The starting design was a nanobody set against a bacterial arsenate reductase, with its CDR3 lying along the edge of a target strand and its CDR2 resting on the neighbouring helix. All structures and outcomes described here were computed, and none was measured. Residues are numbered sequentially along each chain, not by an antibody scheme.

Target sequence: MGLKIYHNPRCSKSRQALVILTEAGVDFDIVEYLKTGLSIGELEDLATKIGGDVRAMMRAGEGIYKELQLENESDDTALIKAMAENPILLERPLVSDGKMALVCRPPELAERFFD

Starting nanobody sequence: QVQLQESGGGLVQAGGSLRLSCAASGNIFSHSPFGWYRQAPGKERELVASIYSGGYTYYADSVKGRFTISRDNAKNTVYLQMNSLKPEDTAVYYCAARLIRVTDLGIVRVGPYIYWGQGTQVTVSS

In CDR3, Val108 and Val110 formed backbone hydrogen bonds with the target's Ile30 and Phe28, respectively, in the manner of paired strands. Between them, Arg109 made a salt bridge with target Asp29, while the binder's Arg98 hydrogen-bonded to the backbone of target Thr22 and Val26. The CDR2 tyrosines at positions 52, 56 and 58 covered the target helix from Arg15 to Thr22, and framework Leu47 met its Glu23. Each trial mutated the best design so far, called the parent, and was compared with it.

Trial 1 put leucine in place of Tyr52, tryptophan in place of Tyr56 and tyrosine in place of Arg109. Predicted binding was much weaker, and the variant could not be placed reliably on the target. In the parent, Tyr52 lay against target Leu18, Val19 and Thr22, Tyr56 against Pro9 and Arg15, and Arg109 paired with Asp29. The mutations reshaped the helix contact and removed a complementary charge at once, so their effects could not be separated.

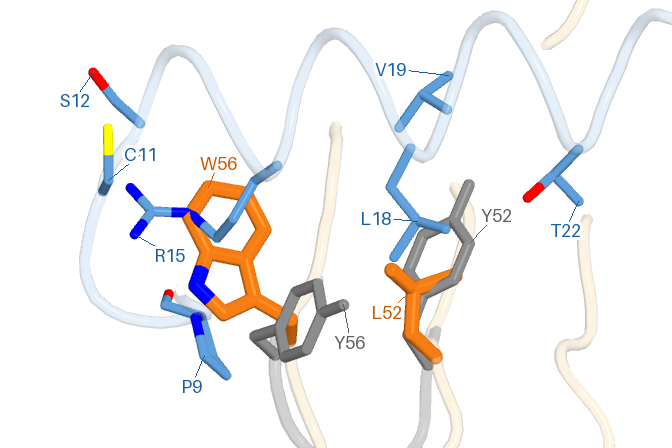
Leucine in place of Tyr52 and tryptophan in place of Tyr56, laid onto the parent's pose near target Arg15, Leu18, Val19 and Thr22, with old side chains gray, new ones orange and target residues blue. Throughout, dashed lines are the polar contacts of just the one model drawn; the discussion ignores those that don't recur across predictions.

In trial 2, tryptophan in place of Gly111 made predicted binding far weaker and left the binding mode uncertain. This CDR3 glycine had only grazed the target's Val26 and Asp27. It directly followed the strand-pairing Val110, and a bulky indole may have found no room there without displacing the loop.

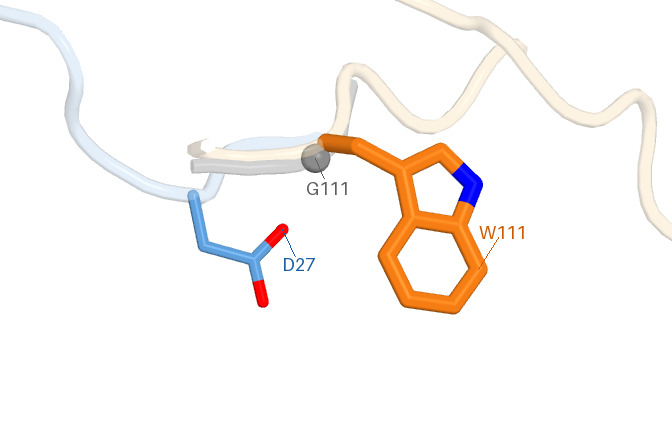
Tryptophan in place of Gly111, shown with target Asp27.

Trial 3 tested tyrosine in place of Arg98 in CDR3. Predicted binding weakened sharply, and no dependable complex emerged. The arginine had hydrogen-bonded to the backbone of target Thr22 and Val26 and touched Gly25. Its long, flexible side chain can donate hydrogen bonds to several carbonyls at the end of a helix, which a rigid ring with one hydroxyl probably could not reproduce.

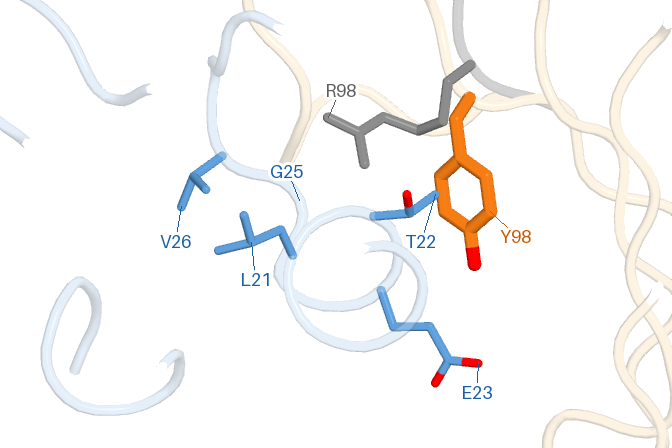
Tyrosine in place of Arg98, laid onto the parent's pose near target Thr22, Glu23, Gly25 and Val26.

With proline in place of Arg109 in trial 4, predicted binding was much weaker and the nanobody's position was unresolved. Proline could not form the salt bridge with target Asp29. Its ring also restricts the backbone and may have distorted the strand pairing on either side, so the loss could not be attributed to charge alone.

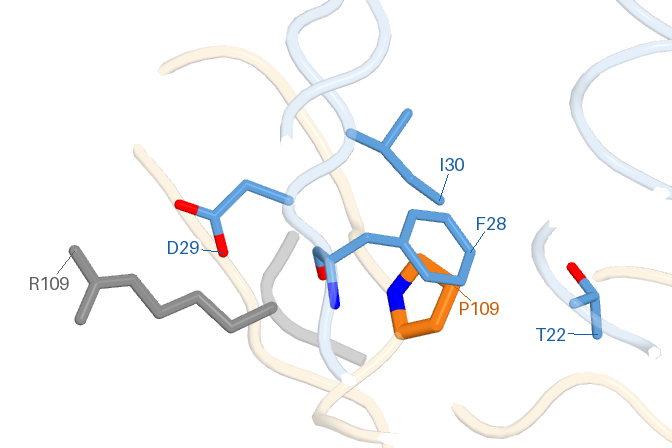
Proline in place of Arg109, laid onto the parent's pose near target Phe28, Asp29 and Ile30.

Trial 5 introduced methionine in place of Ser53 in CDR2, and predicted binding was stronger. The serine had made no consistent contact with the target, whereas the longer methionine just reached its Glu32. That extra reach may have helped, although so light a contact explained little. The variant became the parent.

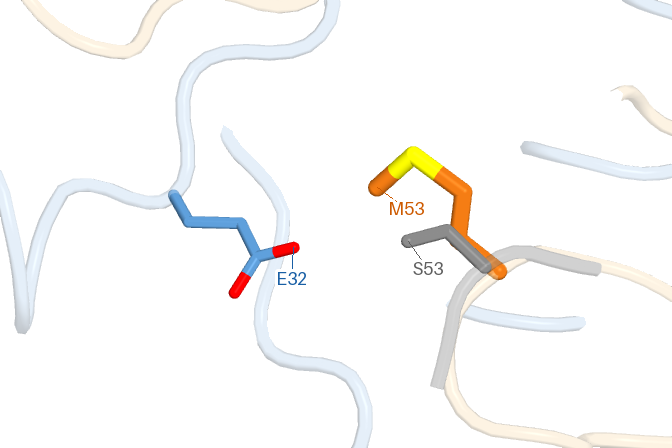
Methionine in place of Ser53, shown with target Glu32.

Trial 6 combined leucine in place of Ile107 with tryptophan in place of Arg109. The result was far weaker predicted binding, without a trustworthy docked structure. Ile107 had rested on target Asp29 and Val31, and its β-branched side chain generally suits an extended strand better than leucine does. Tryptophan also removed the charge facing Asp29. Either could have mattered, but every variant lacking Arg109 had fared badly, consistent with a role for the salt bridge.

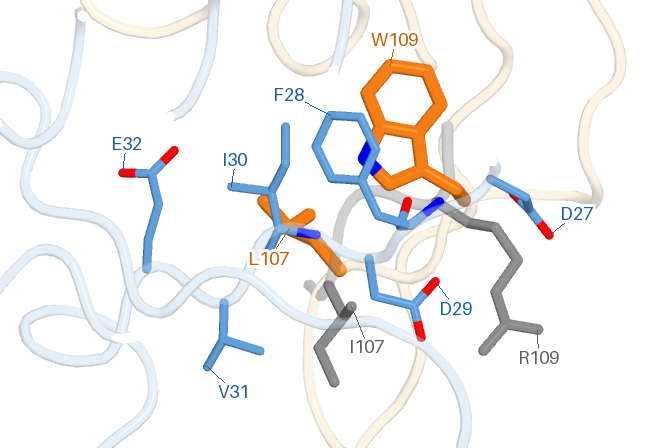
Tryptophan in place of Arg109 and leucine in place of Ile107, shown with the target stretch from Asp27 to Glu32.

Leucine in place of Val110, in trial 7, greatly weakened predicted binding and left the pose in doubt. The valine had hydrogen-bonded through its backbone to target Phe28 while its side chain nestled against Phe28 and Ile30. Leucine is also hydrophobic, but it is longer and branches farther out. The result suggested a tight site where shape mattered as well as hydrophobicity.

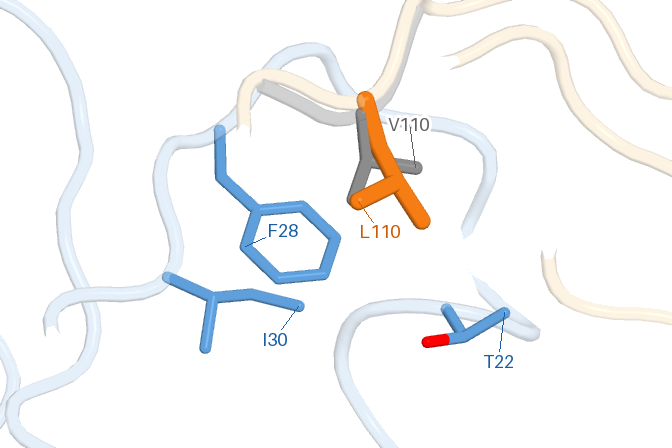
Leucine in place of Val110, shown with target Thr22, Phe28 and Ile30.

In trial 8, alanine in place of Pro112 strengthened predicted binding. Proline had simply leaned on target Asp27, whereas alanine touched both Val26 and Asp27 and made a backbone hydrogen bond to Asp27. Alanine has the amide hydrogen that proline lacks, which plausibly allowed this bond. The binder's Arg98 and Ile114 lost their contacts with target Gly25, apparently an acceptable cost, and Ala112 was carried forward.

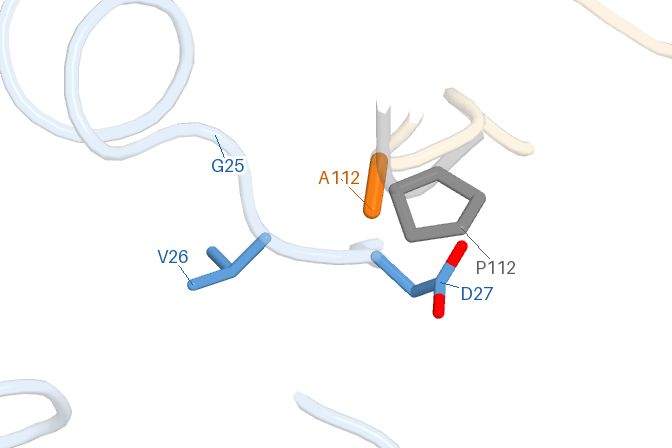
Alanine in place of Pro112, shown with target Gly25, Val26 and Asp27.

Trial 9 placed proline in place of Gly111, and predicted binding was weaker. Like glycine, proline only brushed target Val26 and Asp27, but farther along the loop Ile107 lost its contact with target Val31. The stiffer backbone may have shifted CDR3 in this parent, which was kept unchanged.

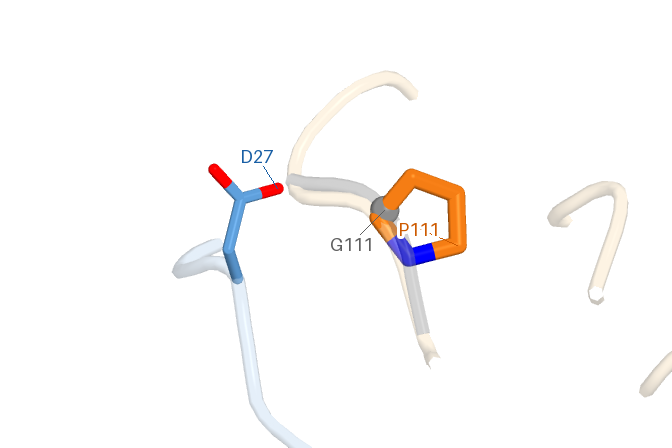
Proline in place of Gly111, shown with target Asp27.

Trial 10 brought together histidine in place of Tyr52, alanine in place of Tyr56 and arginine in place of Leu105. Predicted binding came out weaker, although the contact partners were unchanged. His52 still met target Leu18, Val19 and Thr22, Ala56 met Arg15, and CDR3 position 105 remained in marginal contact with Thr36. The smaller CDR2 side chains may have covered the helix less fully, but no mutation was tested alone.

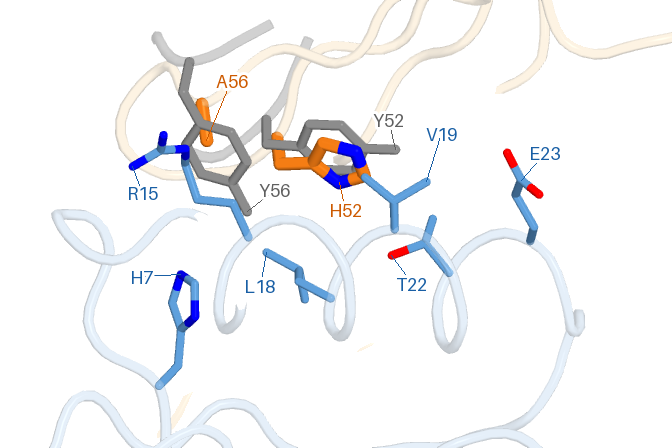
Histidine in place of Tyr52 and alanine in place of Tyr56, shown with target Arg15, Leu18, Val19 and Thr22.

Trial 11 used glutamate in place of Tyr52, isoleucine in place of Leu105 and isoleucine in place of Ala112. Predicted binding was much weaker, and no reliable pose was obtained. Glutamate would have brought a charge to the largely nonpolar patch of target Leu18, Val19 and Thr22, and Ile112 might have crowded the backbone bond to target Asp27. Leu105 had only skimmed target Thr36 and seemed a less likely cause, though the trial could not establish this.

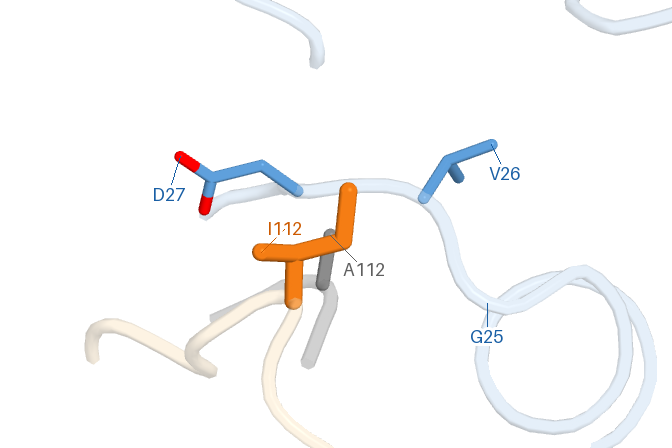
Isoleucine in place of Ala112, shown with target Gly25, Val26 and Asp27.

Trial 12 put phenylalanine in place of Tyr56, asparagine in place of Tyr58 and isoleucine in place of Val108, giving stronger predicted binding. Phe56 kept the contact with target Arg15 and added one with Val19, which Asn58 also touched, as Tyr58 had. Ile108 preserved both the backbone hydrogen bond and the side-chain contact with target Ile30. Better nonpolar coverage of the helix or strand could have accounted for the gain, but the contributions were not isolated. All three mutations entered the parent.

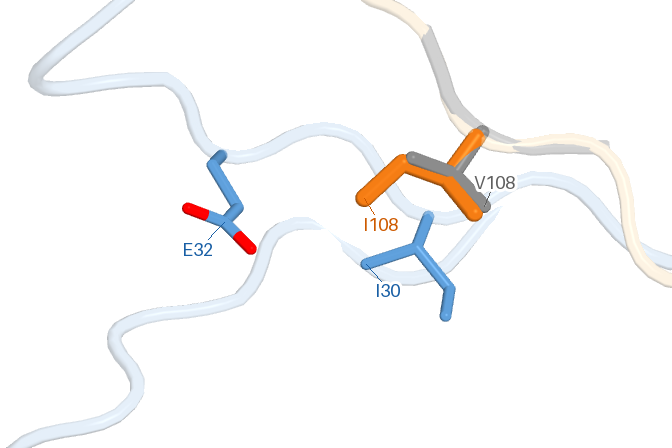
Isoleucine in place of Val108, shown with target Ile30 and Glu32.

In trial 13, threonine in place of Arg101 was paired with proline in place of Gly111. Predicted binding was stronger, and both mutations were retained. CDR3 position 101 had no persistent target contact before or after, and position 111 still only grazed target Val26 and Asp27, so the contacts offered no explanation. Because the same proline had been unfavorable in trial 9, either Thr101 outweighed its cost or its effect depended on the surrounding sequence, which now included the trial 12 mutations.

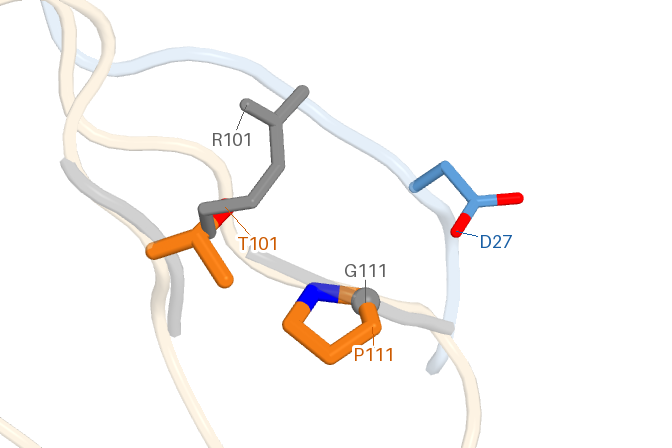
Proline in place of Gly111 and threonine in place of Arg101, shown with target Asp27.

Proline in place of Asp104, in trial 14, left predicted binding about the same. Neither residue engaged the target consistently, and this part of CDR3 appeared to tolerate both the lost charge and the added rigidity. The parent kept Asp104.

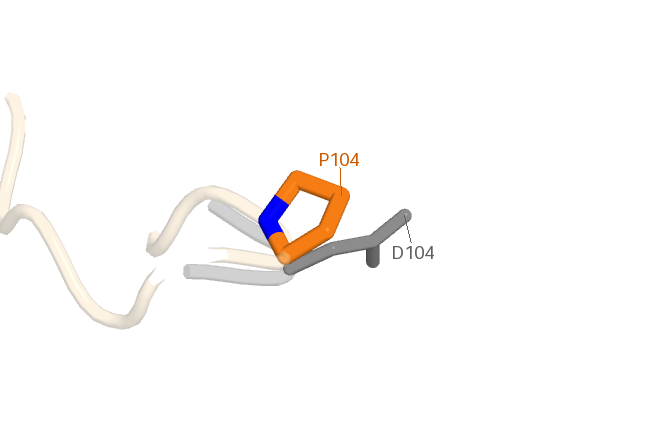
Proline in place of Asp104, with no target residue near enough to be drawn.

Trial 15 changed the binder's CDR1, with serine in place of Phe29, aspartate in place of Ser32 and isoleucine in place of Pro33. Predicted binding became stronger. None of these positions held a steady target contact in either design, but Tyr52 gained a hydrogen bond to target Thr22 and Arg98 gained a salt bridge with target Glu23. The mutations may have acted indirectly by repositioning the neighbouring loops, and they were carried forward as a group.

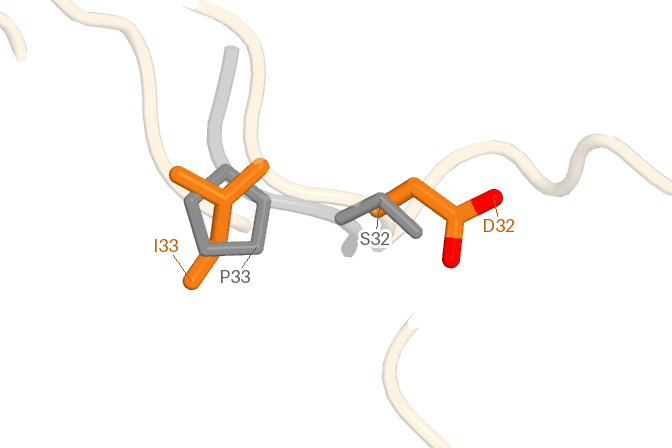
Isoleucine in place of Pro33 and aspartate in place of Ser32, with no target residue near enough to be drawn.

Trial 16 introduced isoleucine in place of Phe56, lysine in place of Arg98 and isoleucine in place of Leu105. Predicted binding was far weaker. Lys98 still touched target Thr22 but had lost both the hydrogen bond to its backbone and the salt bridge with Glu23. Ile56 kept target Arg15 and exchanged Val19 for Pro9, while position 105 stayed at the fringe of target Thr36. Together with trial 3, this suggested that arginine's guanidinium group mattered beyond its charge, although Ile56 may have shared in the loss.

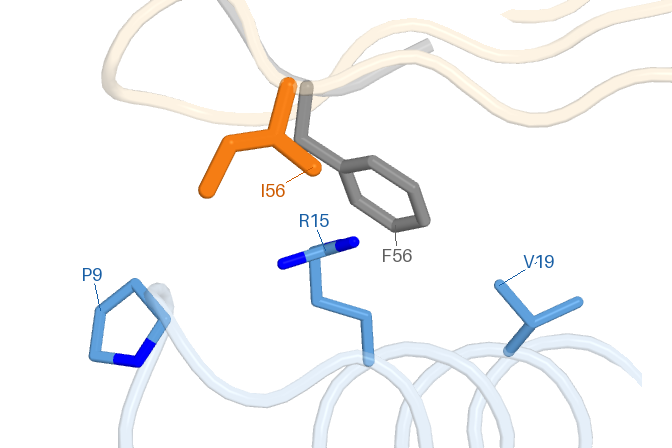
Isoleucine in place of Phe56, shown with target Pro9, Arg15 and Val19.

The best design overall was that of trial 15, which also carried the mutations from trials 5, 8, 12 and 13. Its predicted binding was much stronger than that of the starting design, and its interface was modelled with confidence. In that model, framework Tyr37 also hydrogen-bonded to target Glu23, joining Leu47 and Arg98 around that residue.

Final nanobody sequence: QVQLQESGGGLVQAGGSLRLSCAASGNISSHDIFGWYRQAPGKERELVASIYMGGFTNYADSVKGRFTISRDNAKNTVYLQMNSLKPEDTAVYYCAARLITVTDLGIIRVPAYIYWGQGTQVTVSS

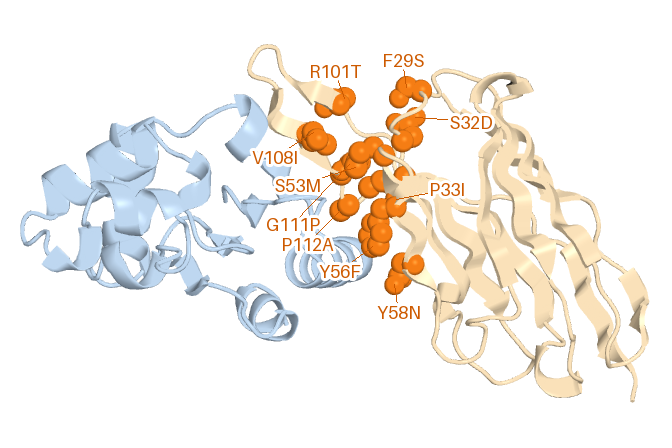
The whole final complex, with the target pale blue, the binder pale orange and side chains that differ from the start shown as orange spheres.

Overall, the predictions favored a binder that paired with the target strand from Phe28 to Ile30 and covered the adjacent helix. Along the strand, they favored β-branched hydrophobic residues at binder positions 107, 108 and 110, specifically valine at 110, with Arg109 facing target Asp29 and a small residue at 112 whose backbone could bond to target Asp27. On the helix, they favored aromatic rings at binder positions 52 and 56 over target Arg15, Leu18, Val19 and Thr22, and Arg98 reaching the Thr22 backbone and Glu23. They disfavored replacing either arginine, lengthening Val110 or adding a bulky side chain at 111 and, on the evidence of combined mutations only, shrinking or charging the two aromatic positions. Residues making little or no contact, in CDR1 and at positions 53 and 101, offered room for predicted gains while this core was preserved.